Researcher: The binder covers a mostly helical surface of a bacterial ParA family protein, where hydrophobic side chains lie among charged ones.

The target sequence is MVGLMKTIVIANQKGGSGKSTLTTHLAVAAETCGDGPVVLSDTDPQASTADWFNERRKGGLETPRYAPLNLAALRTTVDQLTAAGASYLFVDTAPSVGTVNAELFAVADLILIPLNPTPADMRALVKGLPMIKRSGRPFQFVLARVRPNLRNNEGVAIALETLGLVIPARMHERVVYAESFAHGKTAFEIEPEGKAVTELAGIWRAVKERTHESEKVRTGGQAA

The starting design, an 82-residue minibinder, is MDVIVLQMSDDDDDDDDERDFTVTLISAEGDLRAYEPRFRDRSPIRKLREDDDGSFTFTMSLTEEEFNDPEKVRRRIEEEIE

Structure prediction before any mutation:
């Protein structure tokens, strides 16, 4: 009756102060769509997602939940969250402080790879992608911090399509993302009818669909 | 495996049917000798440089059709390295 919790690893290929914005916004999108309970975690020593959650709780907002992640006890943490009834675990990673851990990829039901539409991000991806592929786990790209430069955005999107599946919805560069994050909020609280909410809901639907396709294949193919 | 990233190098240039693009050629294998462009007299590949990570960046004039078809761009690049 209760399905197993799905673990979604956000594998940032380049670091930056805004790296947790997609992760927090997707978690809130999942809760808002009724797909919760959602738990957030990060592997970043700076724990920016934990700080966001603490600010959120001060403001009276209790979802999504946050759980610290111990890589040395990763399976135990995943099992405990599953037993507590979580539907999704989102793990934000921190490639700027270290190599993305192969053990984390091994428990992922989907590896979501956000990229800014730049050659620098593509260079970082090309170097990091072999480890992601070696995990054997499903992965998918999403463009983030997209600016109004249609030609260059499409040039990167075309290149990404040669490497894997690309989510059609994009996270554009918007003031609401940084402004809301600073206060433990998301665009869902600040501009609930705005374009940011629409695009994030679209990204969440694609992520959810991909994650359930992987579950279907794993369950159906295991008997073979 | 190689990846070709195209970026328009100039603003709204009203030059007719061709535009200059910055091309970044990236190889996951780390060996770019097969993709190191060799200049021929009057080569359409310009401003070639090797980047710190071994990728190549250069300028090339492309049509709209070519921009939208990376295999055409790849073939043109491969023709120029012979």
């Amino acid at each position: 009756m209760v399905g197993l919790m799905k673990t979604i690893v956000i594998a940032n290929q380049k670091g930056g102060s805004g790296k947790s914005t997609l992760t927090t916004h997707l978690a809130v999108a999942a809760e808002t769509c009724g797909d919760g309970p959602v738990v957030l975690s990060d592997t970043d020593p700076q724990a920016s997602t934990a700080d966001w959650f603490n600010e959120r709780r001060k403001g009276g907002l209790e979802t999504p939940r946050y759980a610290p992640l111990n890589l040395a006890a990763l399976r135990t943490t995943v099992d405990q969250l599953t037993a507590a009834g979580a539907s999704y675990l989102f793990v934000d990673t921190a490639p700027s402080v270290g190599t993305v851990n192969a053990e984390l990829f091994a428990v992922a039901d989907l590896i979501l790879i956000p990229l800014n539409p730049t050659p620098a991000d593509m260079r970082a991806l090309v170097k990091g992608l072999p480890m992601i592929k070696r995990s054997g786990r499903p992965f998918q790209f999403v463009l983030a911090r997209v600016r109004p430069n249609l030609r260059n955005n499409e040039g990167v999107a075309i290149a990404l399509e040669t490497l894997g599946l690309v989510i059609p919805a994009r996270m554009h560069e918007r003031v609401v993302y940084a402004e809301s994050f600073a206060h433990g909020k998301t665009a869902f609280e600040i501009e609930p009818e705005g374009k940011a909410v629409t695009e994030l809901a679209g990204i969440w639907r694609a992520v959810k669909e991909r994650t359930h396709e992987s579950e279907k294949v794993r369950t159906g193919g295991q008997a073979a | 495996m190689d990846v070709i990233v195209l970026q328009m190098s100039d603003d709204d240039d009203d030059d007719d049917d061709e535009r200059d693009f910055t091309v970044t050629l990236i190889s996951a294998e780390g060996d770019l000798r097969a993709y190191e462009p060799r200049f021929r007299d009057r080569s359409p590949i310009r401003k070639l440089r090797e980047d710190d990570d071994g990728s190549f960046t250069f300028t090339m004039s492309l049509t709209e059709e070519e921009f939208n078809d990376p295999e055409k761009v790849r073939r043109r690049i491969e023709e120029e390295i012979e």

How do the two meet?

Modeller: All the structures and binding effects here are computed predictions, not experimental measurements. The binder's strands cover the target's P119, M122, V126 and L163, while its F67 rests against target R151, E154 and G155. Binder D51 and D53 form salt bridges with target R123, and binder E64 forms one with R151.

Researcher: What does S43P, in a binder loop, do?

Modeller: Predicted binding is improved. Neither serine nor proline holds a steady target contact, but the pose shifts. The binder's M1 and V3 leave target L163 and its V5 leaves M122, while its I4 takes over L163 and its L6 settles against P119 and M122. Proline restricts the backbone, so an indirect effect is plausible. This variant becomes the running best.

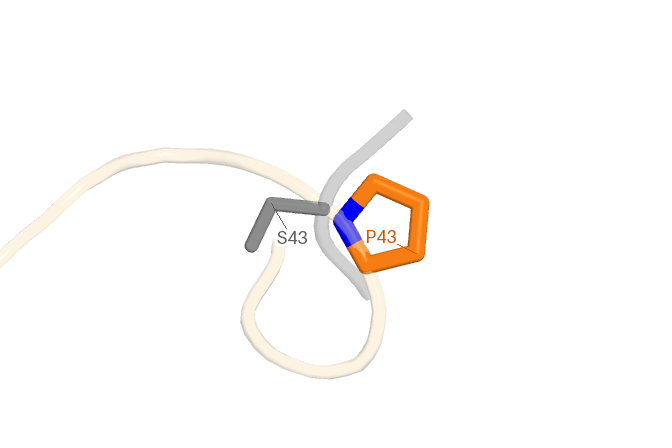
S43P, with no target residue near enough to draw; close-ups show old side chains in gray, new ones in orange and target residues in blue. In every panel, a dashed line is a polar contact in that particular model; the discussion ignores those that don't recur across predictions.

Researcher: And Q7S/S55D, in the first and fourth strands?

Modeller: Predicted binding is greatly reduced. Binder Q7 only grazes target G155, and S55 hydrogen-bonds to target R123. The variant has no reliable pose, so its contacts cannot be read. Another acid beside D51 and D53 might crowd negative charge, but neither substitution is tested alone.

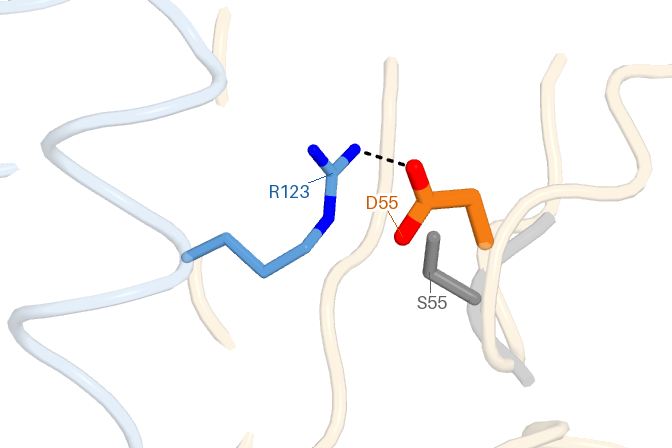
S55D with the target's R123.

Researcher: What about L6A, in the first strand?

Modeller: It reduces predicted binding. Leucine nestles among the target's P119, M122 and V156, whereas with alanine the binder cannot be placed with confidence. A methyl group is probably too small to fill that hydrophobic patch.

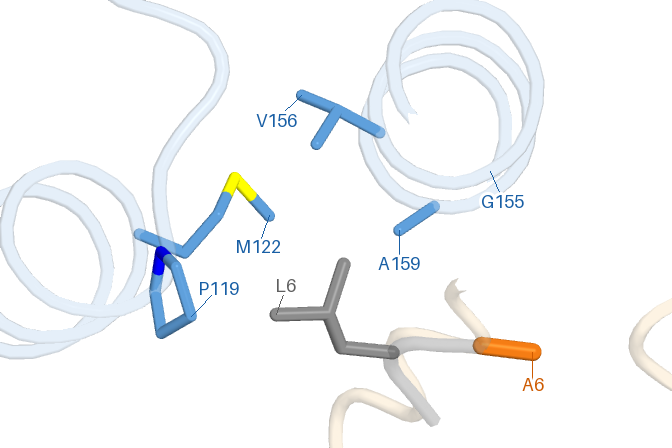
L6A laid onto the earlier design's pose, with target P119, M122, G155, V156 and A159.

Researcher: How does Q7M fare, next door?

Modeller: Predicted binding improves, and M7 joins P43 in the running best. Methionine, like glutamine, merely brushes target G155, so the contacts do not explain the gain.

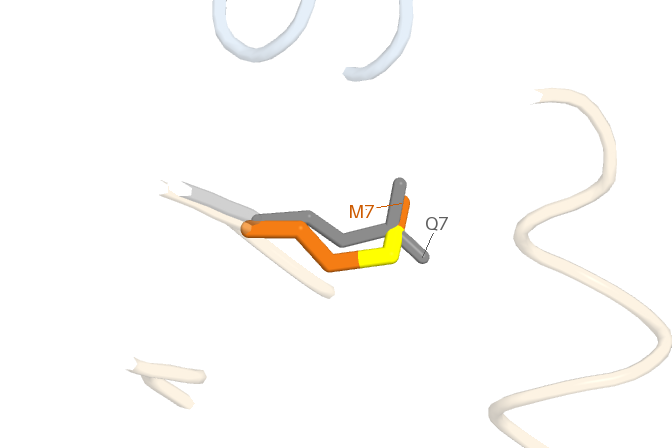
Q7M, with no target residue close enough to be drawn.

Researcher: What happens with N68R, in the binder's second helix?

Modeller: This improves predicted binding. Asparagine hardly reaches target I158, while the longer, positively charged arginine forms a salt bridge with target E154. That pairing likely accounts for the gain, and R68 is carried forward.

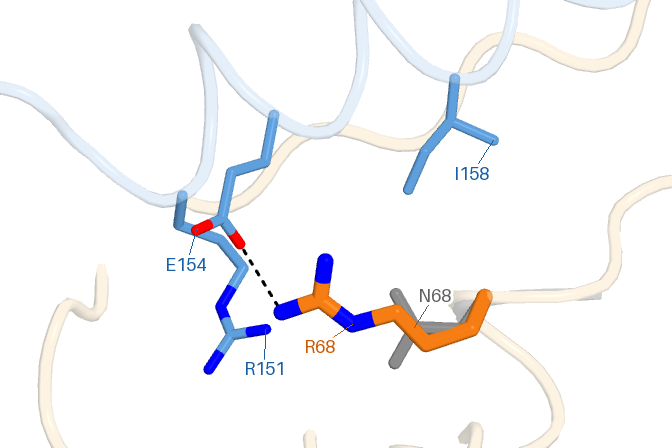
N68R with target R151, E154 and I158.

Researcher: And I26V, in the second strand?

Modeller: Predicted binding is reduced. Isoleucine lies against the target's M122, R123 and V126. Valine, one carbon shorter, keeps the last two but loses M122, suggesting that the extra reach matters. I26 stays.

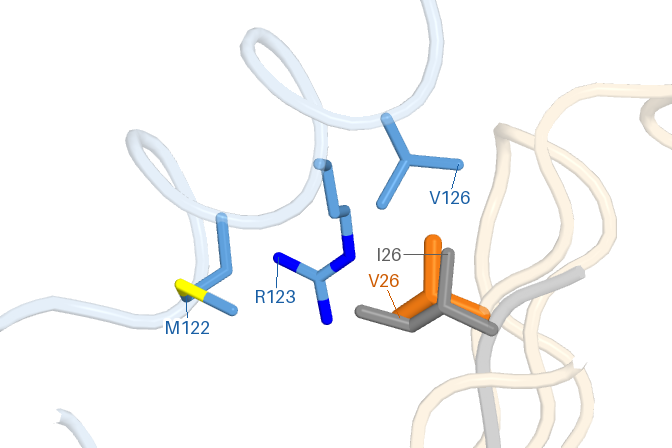
I26V with target M122, R123 and V126.

Researcher: What comes of the two loop substitutions S9A/P44L?

Modeller: Together they improve predicted binding. Alanine gives up serine's contact with target R151 but keeps the backbone hydrogen bond to N152. Position 44 has no lasting target contact with either residue. Meanwhile, binder D11 gains contacts with target N149 and L150, including a hydrogen bond to the L150 backbone. That may be the benefit, though neither substitution can be credited alone. Both enter the running best.

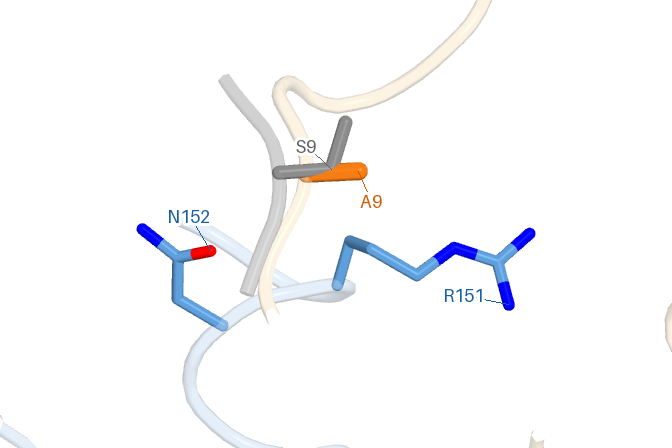
S9A with target R151 and N152.

Researcher: What about F67L/R68L, in the second helix?

Modeller: The pair greatly reduces predicted binding. Binder F67 spans the target's R151, E154, G155 and I158, and R68 pairs with E154, despite lying near the like-charged R151. Each leucine only skims I158, and binder D11 loses N149 and L150. Losing both a broad ring and a salt bridge probably hurts, in shares that cannot be separated.

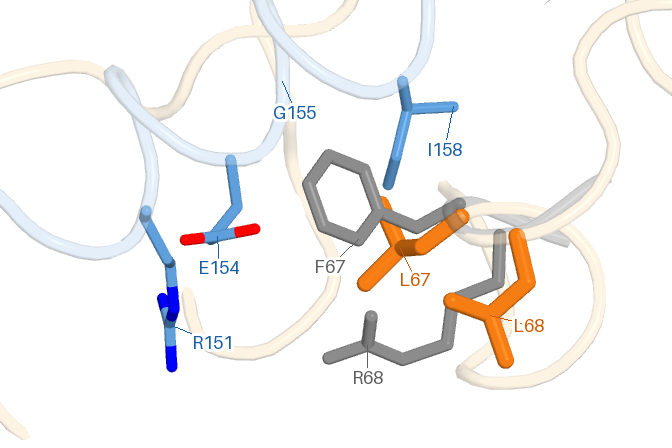
F67L/R68L with target R151, E154, G155 and I158.

Researcher: And A9H/E64D, in a loop and the second helix?

Modeller: Here predicted binding is reduced. Histidine keeps the backbone bond to target N152 and adds contact with R151. However, the shorter aspartate loses glutamate's salt bridge to R151, and binder D11 loses its hold on L150 and the R151 backbone. Either substitution could be responsible.

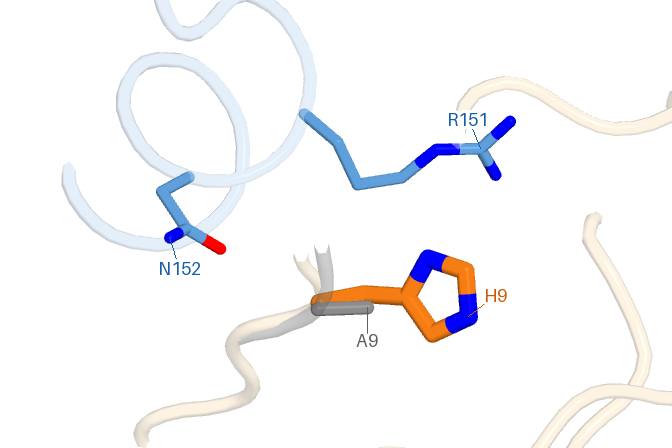
A9H with target R151 and N152.

Researcher: How does D51N/R68D do, in the third strand and second helix?

Modeller: Predicted binding is reduced relative to the running best. Two salt bridges disappear: neutral N51 scarcely meets target R123, and D68, now sharing the charge of target E154, just grazes I158. Binder D11 also lets go of N149 and L150. The lost charge pairs are a likely cause, though their effects are not isolated.

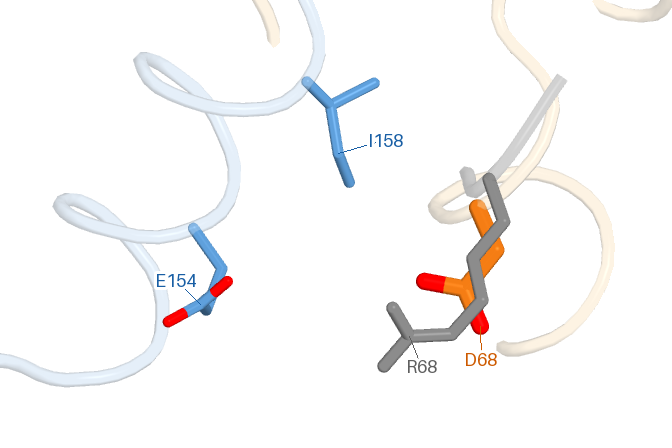
R68D with target E154 and I158.

Researcher: What does M7F do in the first strand?

Modeller: It brings a large reduction in predicted binding. Both side chains make only glancing contact with target G155, yet binder D11 loses N149 and L150. The contacts at position 7 do not explain this; perhaps the rigid ring fits the binder less well than flexible methionine.

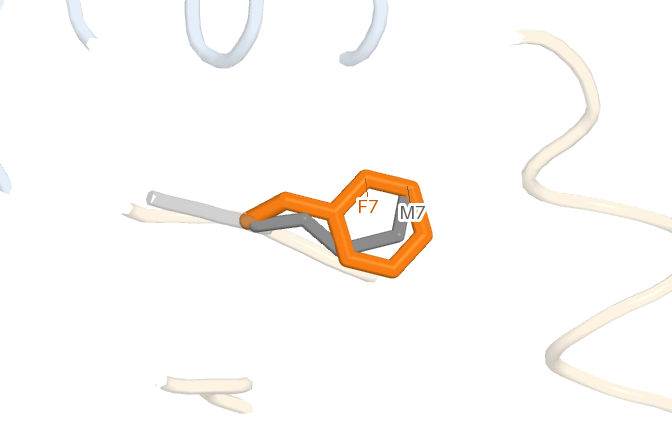
M7F, with no target residue near enough to show.

Researcher: And D53F, in a binder loop?

Modeller: Predicted binding is sharply reduced. Aspartate lies against target R123 and forms a salt bridge with it, while the phenylalanine variant yields no dependable pose. An uncharged ring seems a poor replacement for an acid beside this arginine.

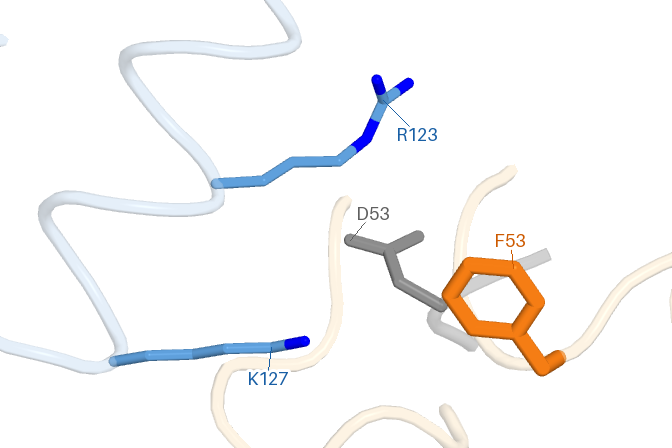
D53F laid onto the earlier design's pose, with target R123 and K127.

Researcher: What about F21L, in the second strand?

Modeller: That greatly reduces predicted binding. Phenylalanine rests on target R151, but leucine makes no stable contact. Binder A28 gains target V126, while D11 loses L150 and the R151 backbone. Aromatic faces pair well with arginine, which may be what leucine lacks.

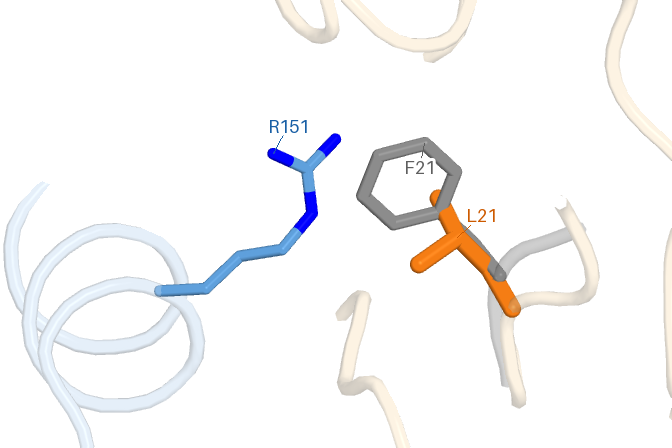
F21L with the target's R151.

Researcher: How does F67Y fare in the second helix?

Modeller: Predicted binding is much reduced. Tyrosine hydrogen-bonds to the backbone of target R151 and G155 and still contacts G155 and I158, but it gives up phenylalanine's packing against R151 and E154. Binder D11 again loses N149 and L150. Accommodating the hydroxyl may displace the ring, costing more than the new bonds return.

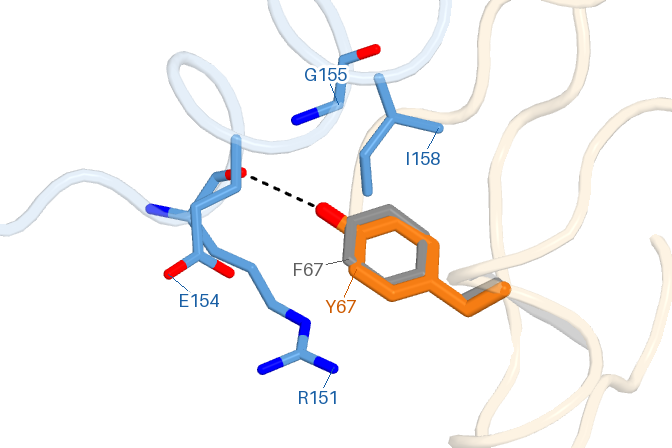
F67Y with target R151, E154, G155 and I158.

Researcher: And R68F, beside it?

Modeller: The result is reduced predicted binding. Phenylalanine packs against target I158, but the E154 salt bridge goes, as do binder D11's contacts with N149 and L150. This fits the other variants at position 68, where positive charge appears more useful than hydrophobic bulk.

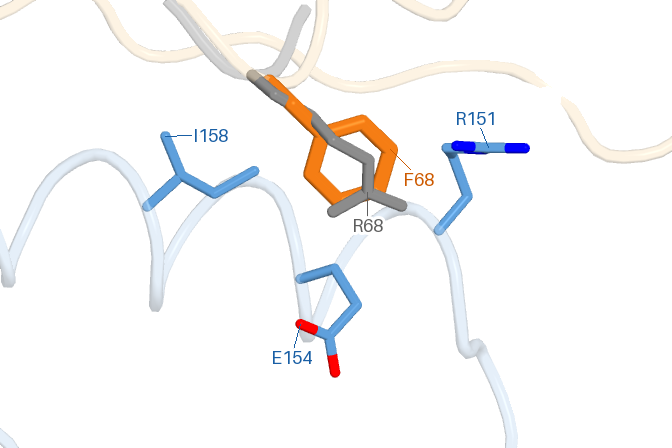
R68F with target R151, E154 and I158.

Researcher: Which design is best overall?

Modeller: The one carrying Q7M/S9A/S43P/P44L/N68R. Its predicted binding is greatly improved over the start, and its interface is modelled with confidence.

Its sequence is MDVIVLMMADDDDDDDDERDFTVTLISAEGDLRAYEPRFRDRPLIRKLREDDDGSFTFTMSLTEEEFRDPEKVRRRIEEEIE

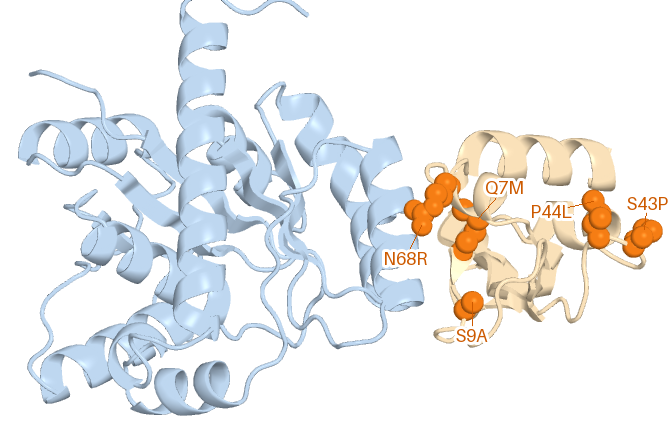
The whole final complex, with the target pale blue, the binder pale orange and side chains that differ from the start as orange spheres.

Researcher: So what does this target want from a binder?

Modeller: The predictions favor large aliphatic side chains at binder positions 4, 6 and 26, covering the target's P119, M122, V126, V156 and L163. Target R123 is met by binder D51, D53 and S55. Around target R151, they favor phenylalanines at 21 and 67 with E64 as a charge partner, and R68 for neighbouring E154. The binder's A9 and D11 hold the target's N149 to N152 stretch, and the D11 contacts vanish in many variants with reduced predicted binding. M7 and P43 are favored despite little or no direct contact.

The predictions argue against shortening L6 or I26, removing the salt bridges, putting phenylalanine at 7, and replacing F21 or F67, even with something as similar as tyrosine at 67.